# Mutating a nanobody against a LysR-type helix-turn-helix protein

The target is an HTH LysR-type domain-containing protein from Pseudomonadota: MELRHLRYFQVLGETLNFTRAAERLHIAQPPLSRQIQQLEDELGVLLLERGRPLRLTAAGRFFYEHSNRVLEQLGKVCDNTRRIGLGHKTWLGIGFAPRPCTACCRN

The starting binder is a 115-residue nanobody: QVQLVESGGGLVQAGGSLRLSCAASGFTGSSRNMYWYRQAPGKEREWVAAIVKNGRSTEYADSVKGRFTISRDNAKNTVYLQMNSLKPEDTAVYYCYVVGMGGYWGQGTQVTVSA

The predicted pose of the binder on its target:
Amino acid sequence: MELRHLRYFQVLGETLNFTRAAERLHIAQPPLSRQIQQLEDELGVLLLERGRPLRLTAAGRFFYEHSNRVLEQLGKVCDNTRRIGLGHKTWLGIGFAPRPCTACCRN
Amino acid sequence: QVQLVESGGGLVQAGGSLRLSCAASGFTGSSRNMYWYRQAPGKEREWVAAIVKNGRSTEYADSVKGRFTISRDNAKNTVYLQMNSLKPEDTAVYYCYVVGMGGYWGQGTQVTVSA
């Protein structure tokens, strides 16, 4: 499981539309759909009913709500780590929380 | 190499039944979540049903709920689609799909439902 899977699922859960989610993420829809299916395979569950309209399953709704909290906490950890590493050199950076950052914690 | 082989398609009258099979081979290790899709002439490929790798959970498109049942036999690495109360609008090529590096599709099996 990779952090980009959580971000992709977050946007898909907001839009409930693969085309709109792909546009928001600036990627093509087939790679997005494949990444969500890889997430489902890793978890061993189905997160979506892929009909029209697209809907979340019960597991999908649970994962959407809790994974968003994980992404928020990770963003706070990354922000706090940067503040510690910079040694309080500038107070002008106070109050700017980075967006949830998959790039900050990607490896 | 991953291989998916669908079988069990054919010609059937409306109200009839068919059972499709999808035999999977070439996967290292465990079972995968498996999906059925179909493509009618002149239409986009559409999702039909899905089953989790342990077989305990399934999902269906609204158009087939109550008529189609997806199941699996992990000892045979095979997924089935039992199609009951078939309608002419179910006429399509049926594909099984499993995710991998880029996704793997079978060659498809034709289902034709005559009025």

Residues are numbered sequentially along each chain, without an antibody numbering scheme. Every structure here is a computed model, and every effect on binding is predicted from those models rather than measured.

The site on the target has a polar helical face, carrying Arg34, Gln37, Gln38, Glu40 and Asp41, followed by a loop running from Gly44 to Thr57. The nanobody's CDR3 lies against the helix, CDR1 meets its acidic end, and CDR2 covers the nonpolar start of the loop. The binder's framework takes part too: Trp47 rests on the loop, while Glu44, Asp62 and Lys65 form salt bridges with target Arg52, Arg55 and Glu49, respectively. Each step mutates the template, meaning the best design so far, and is compared with it.

Step 1. What Y35N/V52T does, basically, is cut predicted binding sharply. In the template, Tyr35 hydrogen-bonds to target Glu40, and Val52 sits against target Gly44, Val45 and Leu46. Asparagine shortens the first side chain, and threonine brings a hydroxyl to a nonpolar patch. The variant has no reliable modelled pose, so neither change can be singled out. The starting design remains the template.

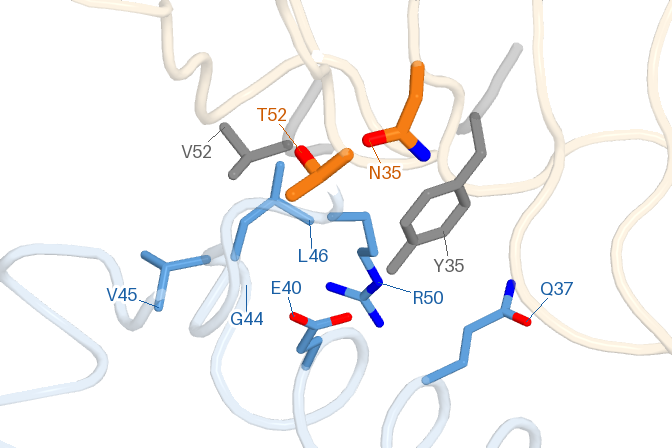
Y35N/V52T near target Glu40, Val45 and Leu46, with old side chains in gray, new ones in orange and target residues in blue. Dashes in these pictures mark polar contacts in a single prediction; the discussion ignores those that don't recur across predictions.

Step 2. When A50L/V99P is introduced, the modelled complex is far weaker. Binder Ala50 touches target Leu46, and binder Val99 lies across target Gln37, Gln38 and Asp41. Leucine may crowd the first contact, and proline may distort CDR3, though no dependable pose emerges to show either. The template is kept.

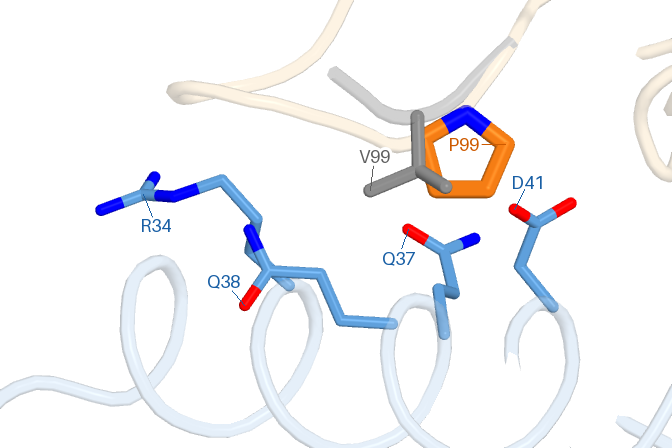
V99P, laid onto the template's pose, with target Arg34, Gln37, Gln38 and Asp41.

Step 3. One would expect the A50R/G103R variant to bind much more weakly than the template. Its placement is uncertain, but the old contacts suggest two difficulties. Arg50 of the binder would put a long, charged side chain against target Leu46, and Arg103 replaces a glycine that grazes target Arg34, inviting repulsion. Both mutations are dropped.

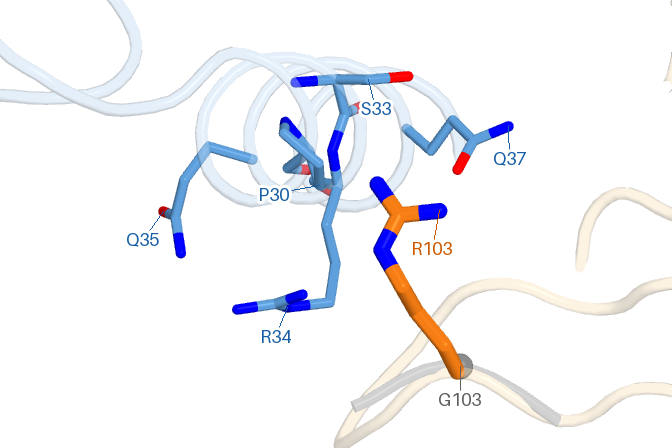
G103R, superimposed on the template's pose, with target Ser33, Arg34 and Gln37.

Step 4. The Y97S/G102Y variant's predicted engagement with the target remains about steady. Serine gives up the hydrogen bond and packing between binder Tyr97 and target Gln37, while the new Tyr102 leans on target Pro30 and Ser33. Hydrogen bonds from binder Asn33 to target Val45 and from binder Gly100 to target Gln38 also disappear. The added surface may offset these losses, but the template stays as it is.

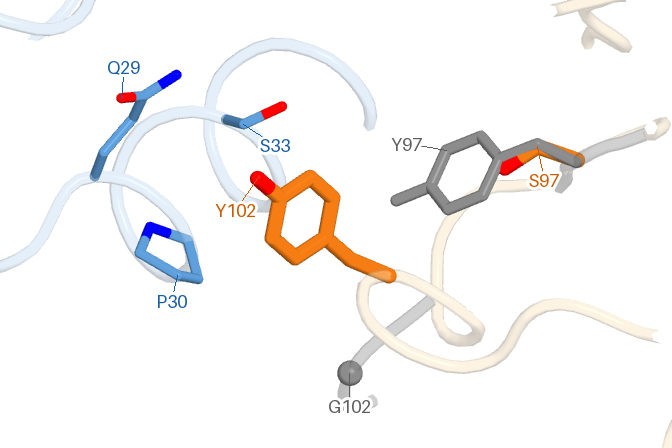
Y97S/G102Y with target Gln29, Pro30 and Ser33, the old binder laid onto the new pose.

Step 5. Once A50V/E59T is introduced, the computed interaction weakens greatly, and the binder finds no convincing position. Both original residues contact target Leu46, and binder Glu59 also touches target Thr57 and lies near the like charge of target Glu49. Removing that repulsion looks chemically favorable, which casts some suspicion on the branched valine, although this pair cannot separate the two. The template is unchanged.

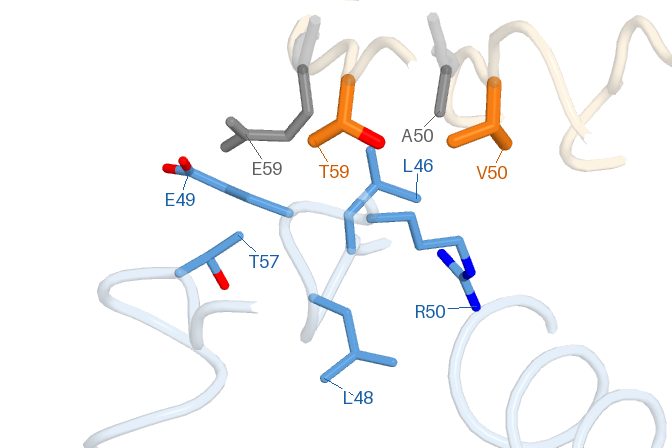
A50V/E59T with target Leu46, Glu49 and Thr57.

Step 6. The A50N/Y97F variant shows greatly reduced predicted binding. Phenylalanine keeps the ring that meets target Gln37 but lacks the hydroxyl, and asparagine brings a larger, polar group toward target Leu46. No trustworthy pose is available. Since step 4 loses Tyr97 at little net cost, position 50 is the likelier trouble. Neither mutation is kept.

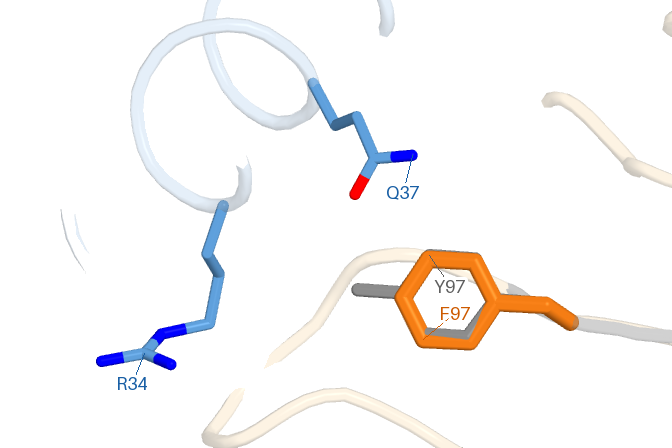
Y97F, overlaid on the template's pose, with target Arg34 and Gln37.

Step 7. What A50W/K53Q does is lower modelled binding steeply, leaving the complex poorly defined. In the template, Lys53 hydrogen-bonds to the backbone of target Asp41, which a shorter glutamine might not reach. Tryptophan is probably too large for the space that binder Ala50 fills beside target Leu46, a reading that fits every replacement tried there. The template stands.

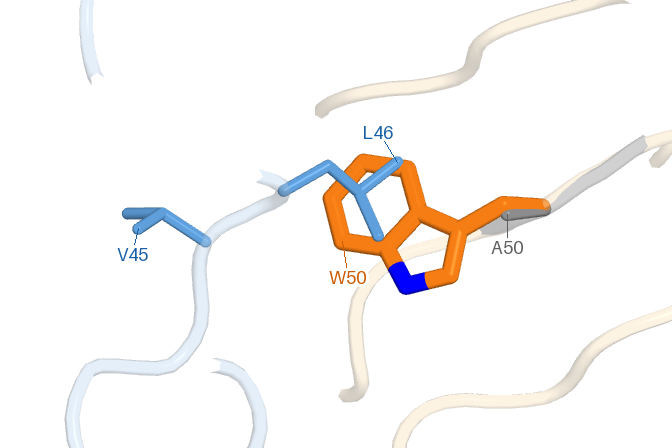
A50W, placed in the template's pose, with target Val45 and Leu46.

Step 8. With I51L/S57E, the complex is predicted to be much weaker. Binder Ile51 and Ser57 only brush target Leu46, and the variant cannot be placed reliably, so the contacts do not explain a loss this large. The template is retained.

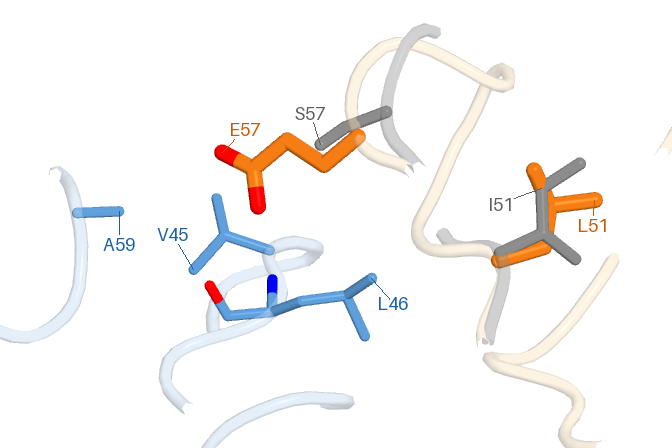
I51L/S57E, laid onto the template's pose, with target Val45, Leu46 and Ala59.

Step 9. One would expect N33A/G102Q to leave the binder holding the target far more weakly. Binder Asn33 hydrogen-bonds to the backbone of target Glu40 and Val45, and its own backbone bonds to target Asp41. Binder Gly102 merely skims target Arg34. Alanine cannot make side-chain hydrogen bonds, so the missing amide is a plausible cause, though there is no firm pose to check. The pair is discarded.

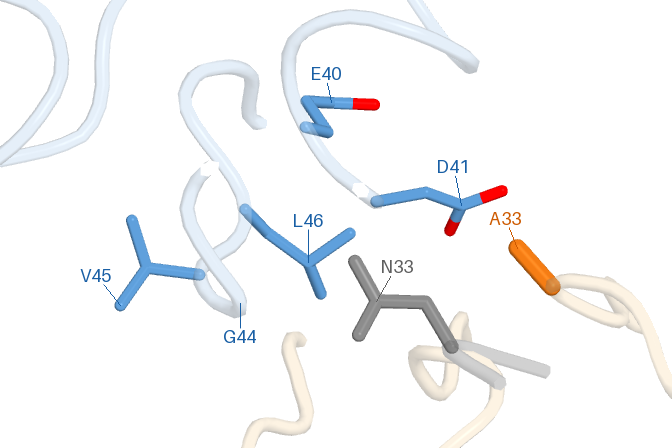
N33A with target Glu40, Asp41 and Val45.

Step 10. The R32A/Y35W variant's engagement with the target is predicted to fade badly. Alanine cannot keep the salt bridge from binder Arg32 to target Asp41, and tryptophan puts a wider ring where binder Tyr35 bonds to target Glu40. Lost charge or added bulk could be responsible, as the new arrangement is unresolved. The template carries on.

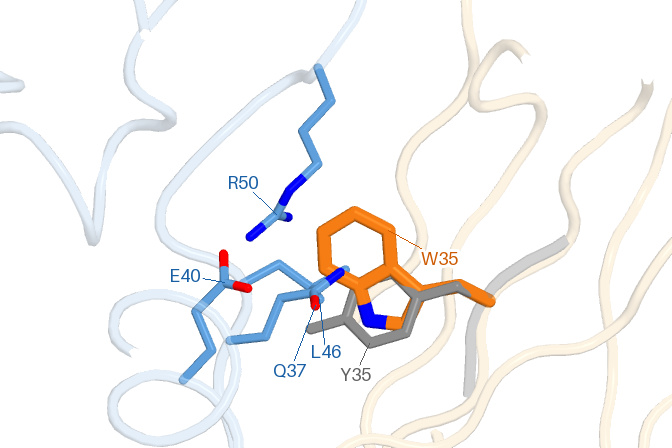
Y35W, superimposed on the template's pose, with target Gln37, Glu40, Leu46 and Arg50.

Step 11. Once Y97W/V99T is introduced, the modelled interaction weakens severely. Binder Tyr97 and Val99 both press against target Gln37. Enlarging one while making the other polar may upset their shared fit to the helix, but no credible pose confirms this. The starting design is still the template.

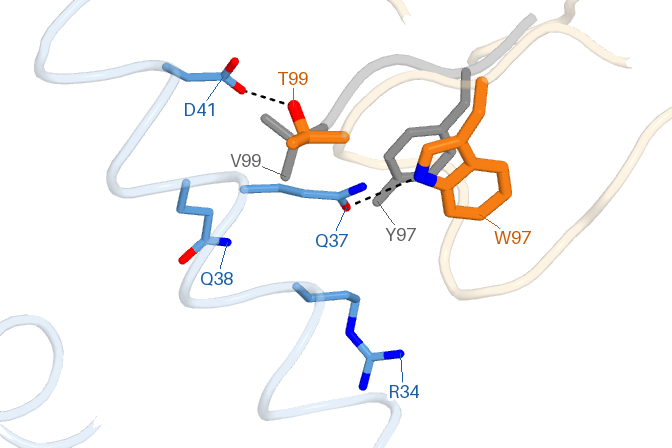
Y97W/V99T with target Arg34, Gln37, Gln38 and Asp41.

Step 12. The V52A/V99N variant shows greatly improved predicted binding. Binder Asn99 keeps contact with target Gln37 and adds a hydrogen bond to the backbone of target Arg34, suggesting that an amide suits this polar helix. Binder Ala52 touches the target loop more lightly than valine does, and binder Asn33 now nestles against target Leu46. The gain comes despite lost hydrogen bonds from binder Tyr35, Tyr37 and Gly100 to target Glu40, Gln37 and Gln38, respectively, so simply counting bonds would mislead. The mutations share the credit, and this variant becomes the template.

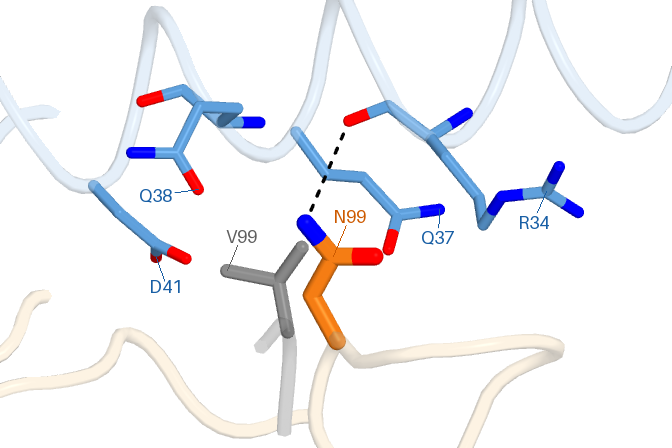
V99N with target Arg34, Gln37, Gln38 and Asp41.

Step 13. What N54W/N99Y does is reduce computed binding heavily. Binder Tyr99 spreads over target Arg34, Gln37 and Gln38 but lacks asparagine's bond to the backbone. Binder Trp54 makes no lasting contact, whereas Asn54 lightly touches target Gly44. Binder Tyr35 regains its bond to target Glu40, yet that and the aromatic packing seem poor compensation. The step 12 template stays.

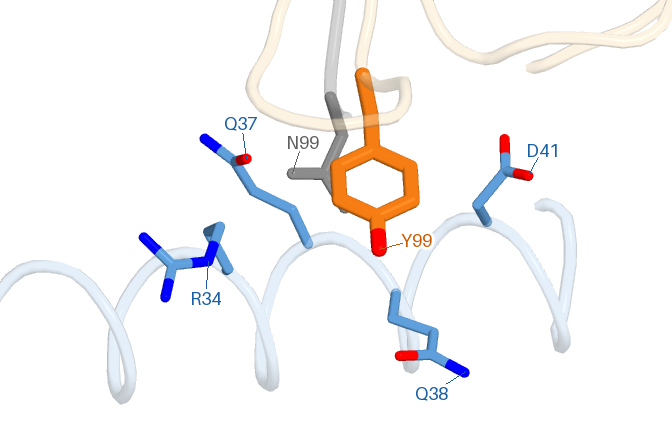
N99Y with target Arg34, Gln37 and Gln38.

Step 14. When R32M/G100E is introduced, the predicted complex is far weaker. In this template Arg32 only grazes target Asp41, and methionine does the same. Binder Glu100 loses glycine's slight contact with target Arg34, while binder Tyr35 gains contact with target Arg50. These small shifts do not account for the result, though making the binder more negative near acidic target residues may contribute. Neither mutation goes forward.

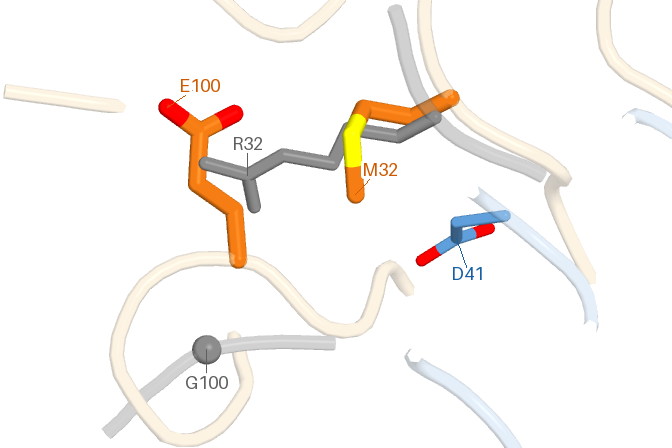
R32M/G100E with target Asp41.

Step 15. One would expect the N33L/Y35K variant to bind far less tightly than the template. Binder Asn33 now has an additional hydrogen bond to target Asp41, and leucine, though similar in size, cannot replace any of its side-chain bonds. Lysine puts a positive charge where binder Tyr35 loosely meets target Gln37, Glu40 and Arg50. The pose is undetermined, but alongside step 9 the result suggests that Asn33 matters. The template holds.

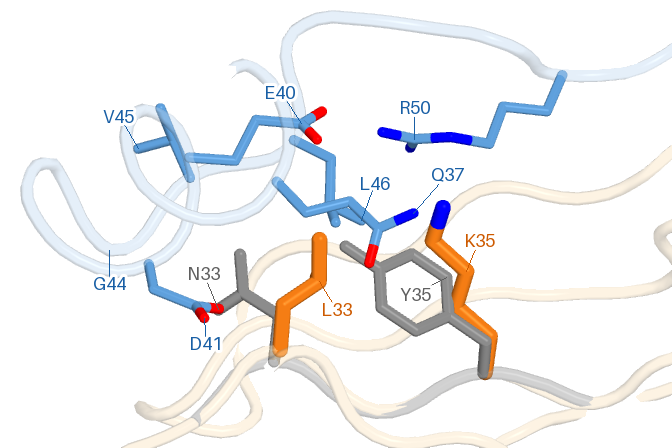
N33L/Y35K, overlaid on the template's pose, with target Glu40, Asp41, Val45 and Arg50.

Step 16. The N54R/G103D variant's modelled engagement falls off sharply. The new contacts look attractive: binder Arg54 lies against target Gly44 with a hydrogen bond between their backbones, and binder Asp103 forms a salt bridge with target Arg34. The original residues hardly touch those partners. The contacts therefore leave the loss unexplained, and the template is kept.

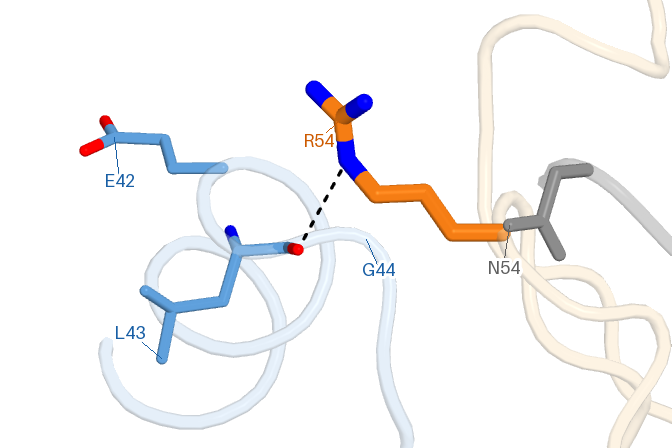
N54R with target Glu42, Leu43 and Gly44.

Step 17. Once R32K/Y35M is introduced, the predicted interaction strengthens. Binder Lys32 forms a salt bridge with target Asp41, which the template's arginine scarcely reaches. Binder Met35 settles against target Arg50, replacing tyrosine's glancing contacts, perhaps because a flexible, nonpolar side chain fits this space better than a rigid ring. Either mutation or both may be responsible, and both enter the template.

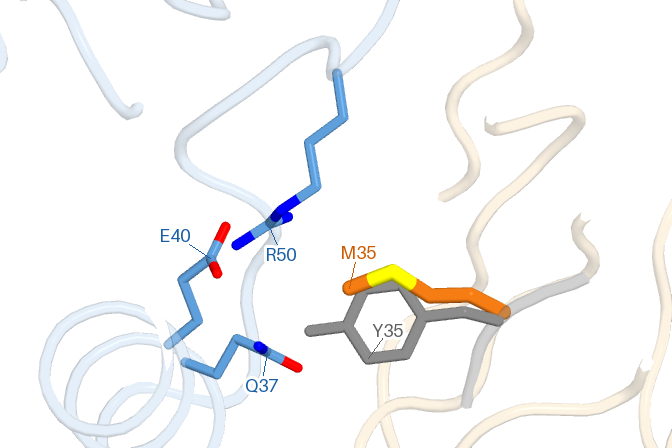
Y35M with target Gln37, Glu40 and Arg50.

Step 18. The G29F/E59T variant shows improved binding in the model. Binder position 29 has no stable target contact before or after. Binder Thr59 keeps the contacts with target Leu46 and Glu49, gives up target Thr57, and removes the negative charge next to Glu49. Binder Met35 and Ala52 also close in on target Gln37 and Val45, respectively. Relief of repulsion is a reasonable explanation, though Phe29 could act indirectly, and the result adds to the suspicion of A50V in step 5. Both mutations join the template.

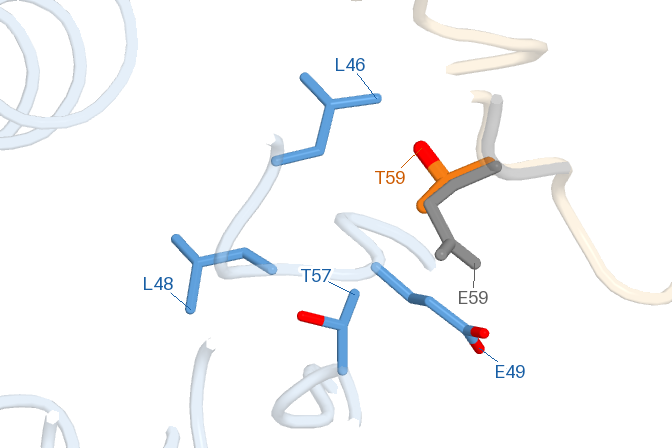
E59T with target Leu46, Glu49 and Thr57.

Step 19. What K32I/A52L does is reduce expected binding drastically, with no well-defined complex. Isoleucine cannot keep the salt bridge from binder Lys32 to target Asp41, and leucine probably overfills the spot where binder Ala52 meets target Val45. The template is unchanged.

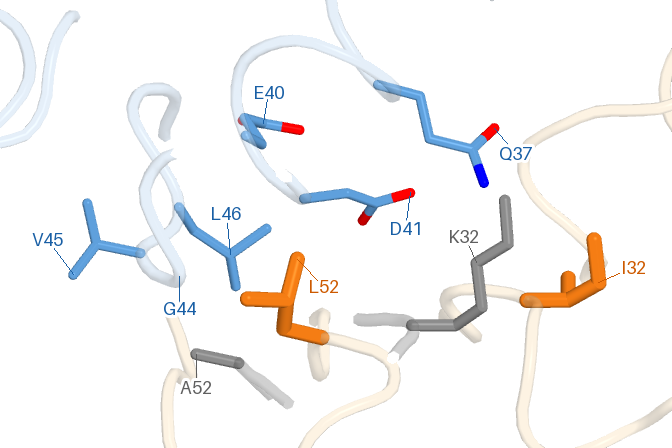
K32I/A52L with target Asp41, Gly44, Val45 and Leu46.

The best design overall is the template from step 18, which carries G29F/R32K/Y35M/V52A/E59T/V99N. Its interface is modelled with confidence, and it is predicted to bind far better than the starting nanobody.

Its sequence is: QVQLVESGGGLVQAGGSLRLSCAASGFTFSSKNMMWYRQAPGKEREWVAAIAKNGRSTTYADSVKGRFTISRDNAKNTVYLQMNSLKPEDTAVYYCYVNGMGGYWGQGTQVTVSA

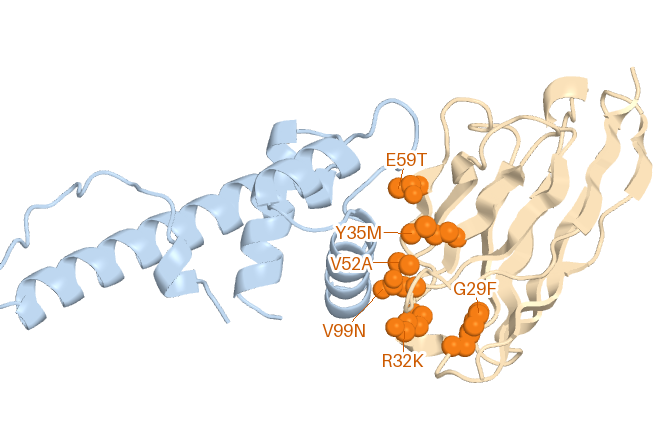
The whole final complex, with the target in pale blue, the binder in pale orange and the side chains that differ from the start as orange spheres.

What this target wants from a binder has to be inferred from paired mutations. At the acidic end of its helix, the predictions favor a positive side chain at binder position 32, with Lys32 reaching target Asp41, and an asparagine at 33 to bond with the target backbone. Binder Lys53 adds another backbone contact there. Along the helix, they favor a flexible Met35 against target Gln37 and Arg50, and an amide at binder position 99 that bonds to the backbone of target Arg34, with binder Tyr97 alongside.

Over target Val45 and Leu46, the predictions favor small side chains, with alanine at binder positions 50 and 52, and a neutral threonine at 59 beside target Glu49. The binder's Trp47 and the salt bridges from its Glu44, Asp62 and Lys65 appear in both the first and final models, although no step tests them. The predictions argue against enlarging binder Ala50 or Ala52, replacing Asn33, removing the charge at 32, or putting bulky residues at 54 or 99.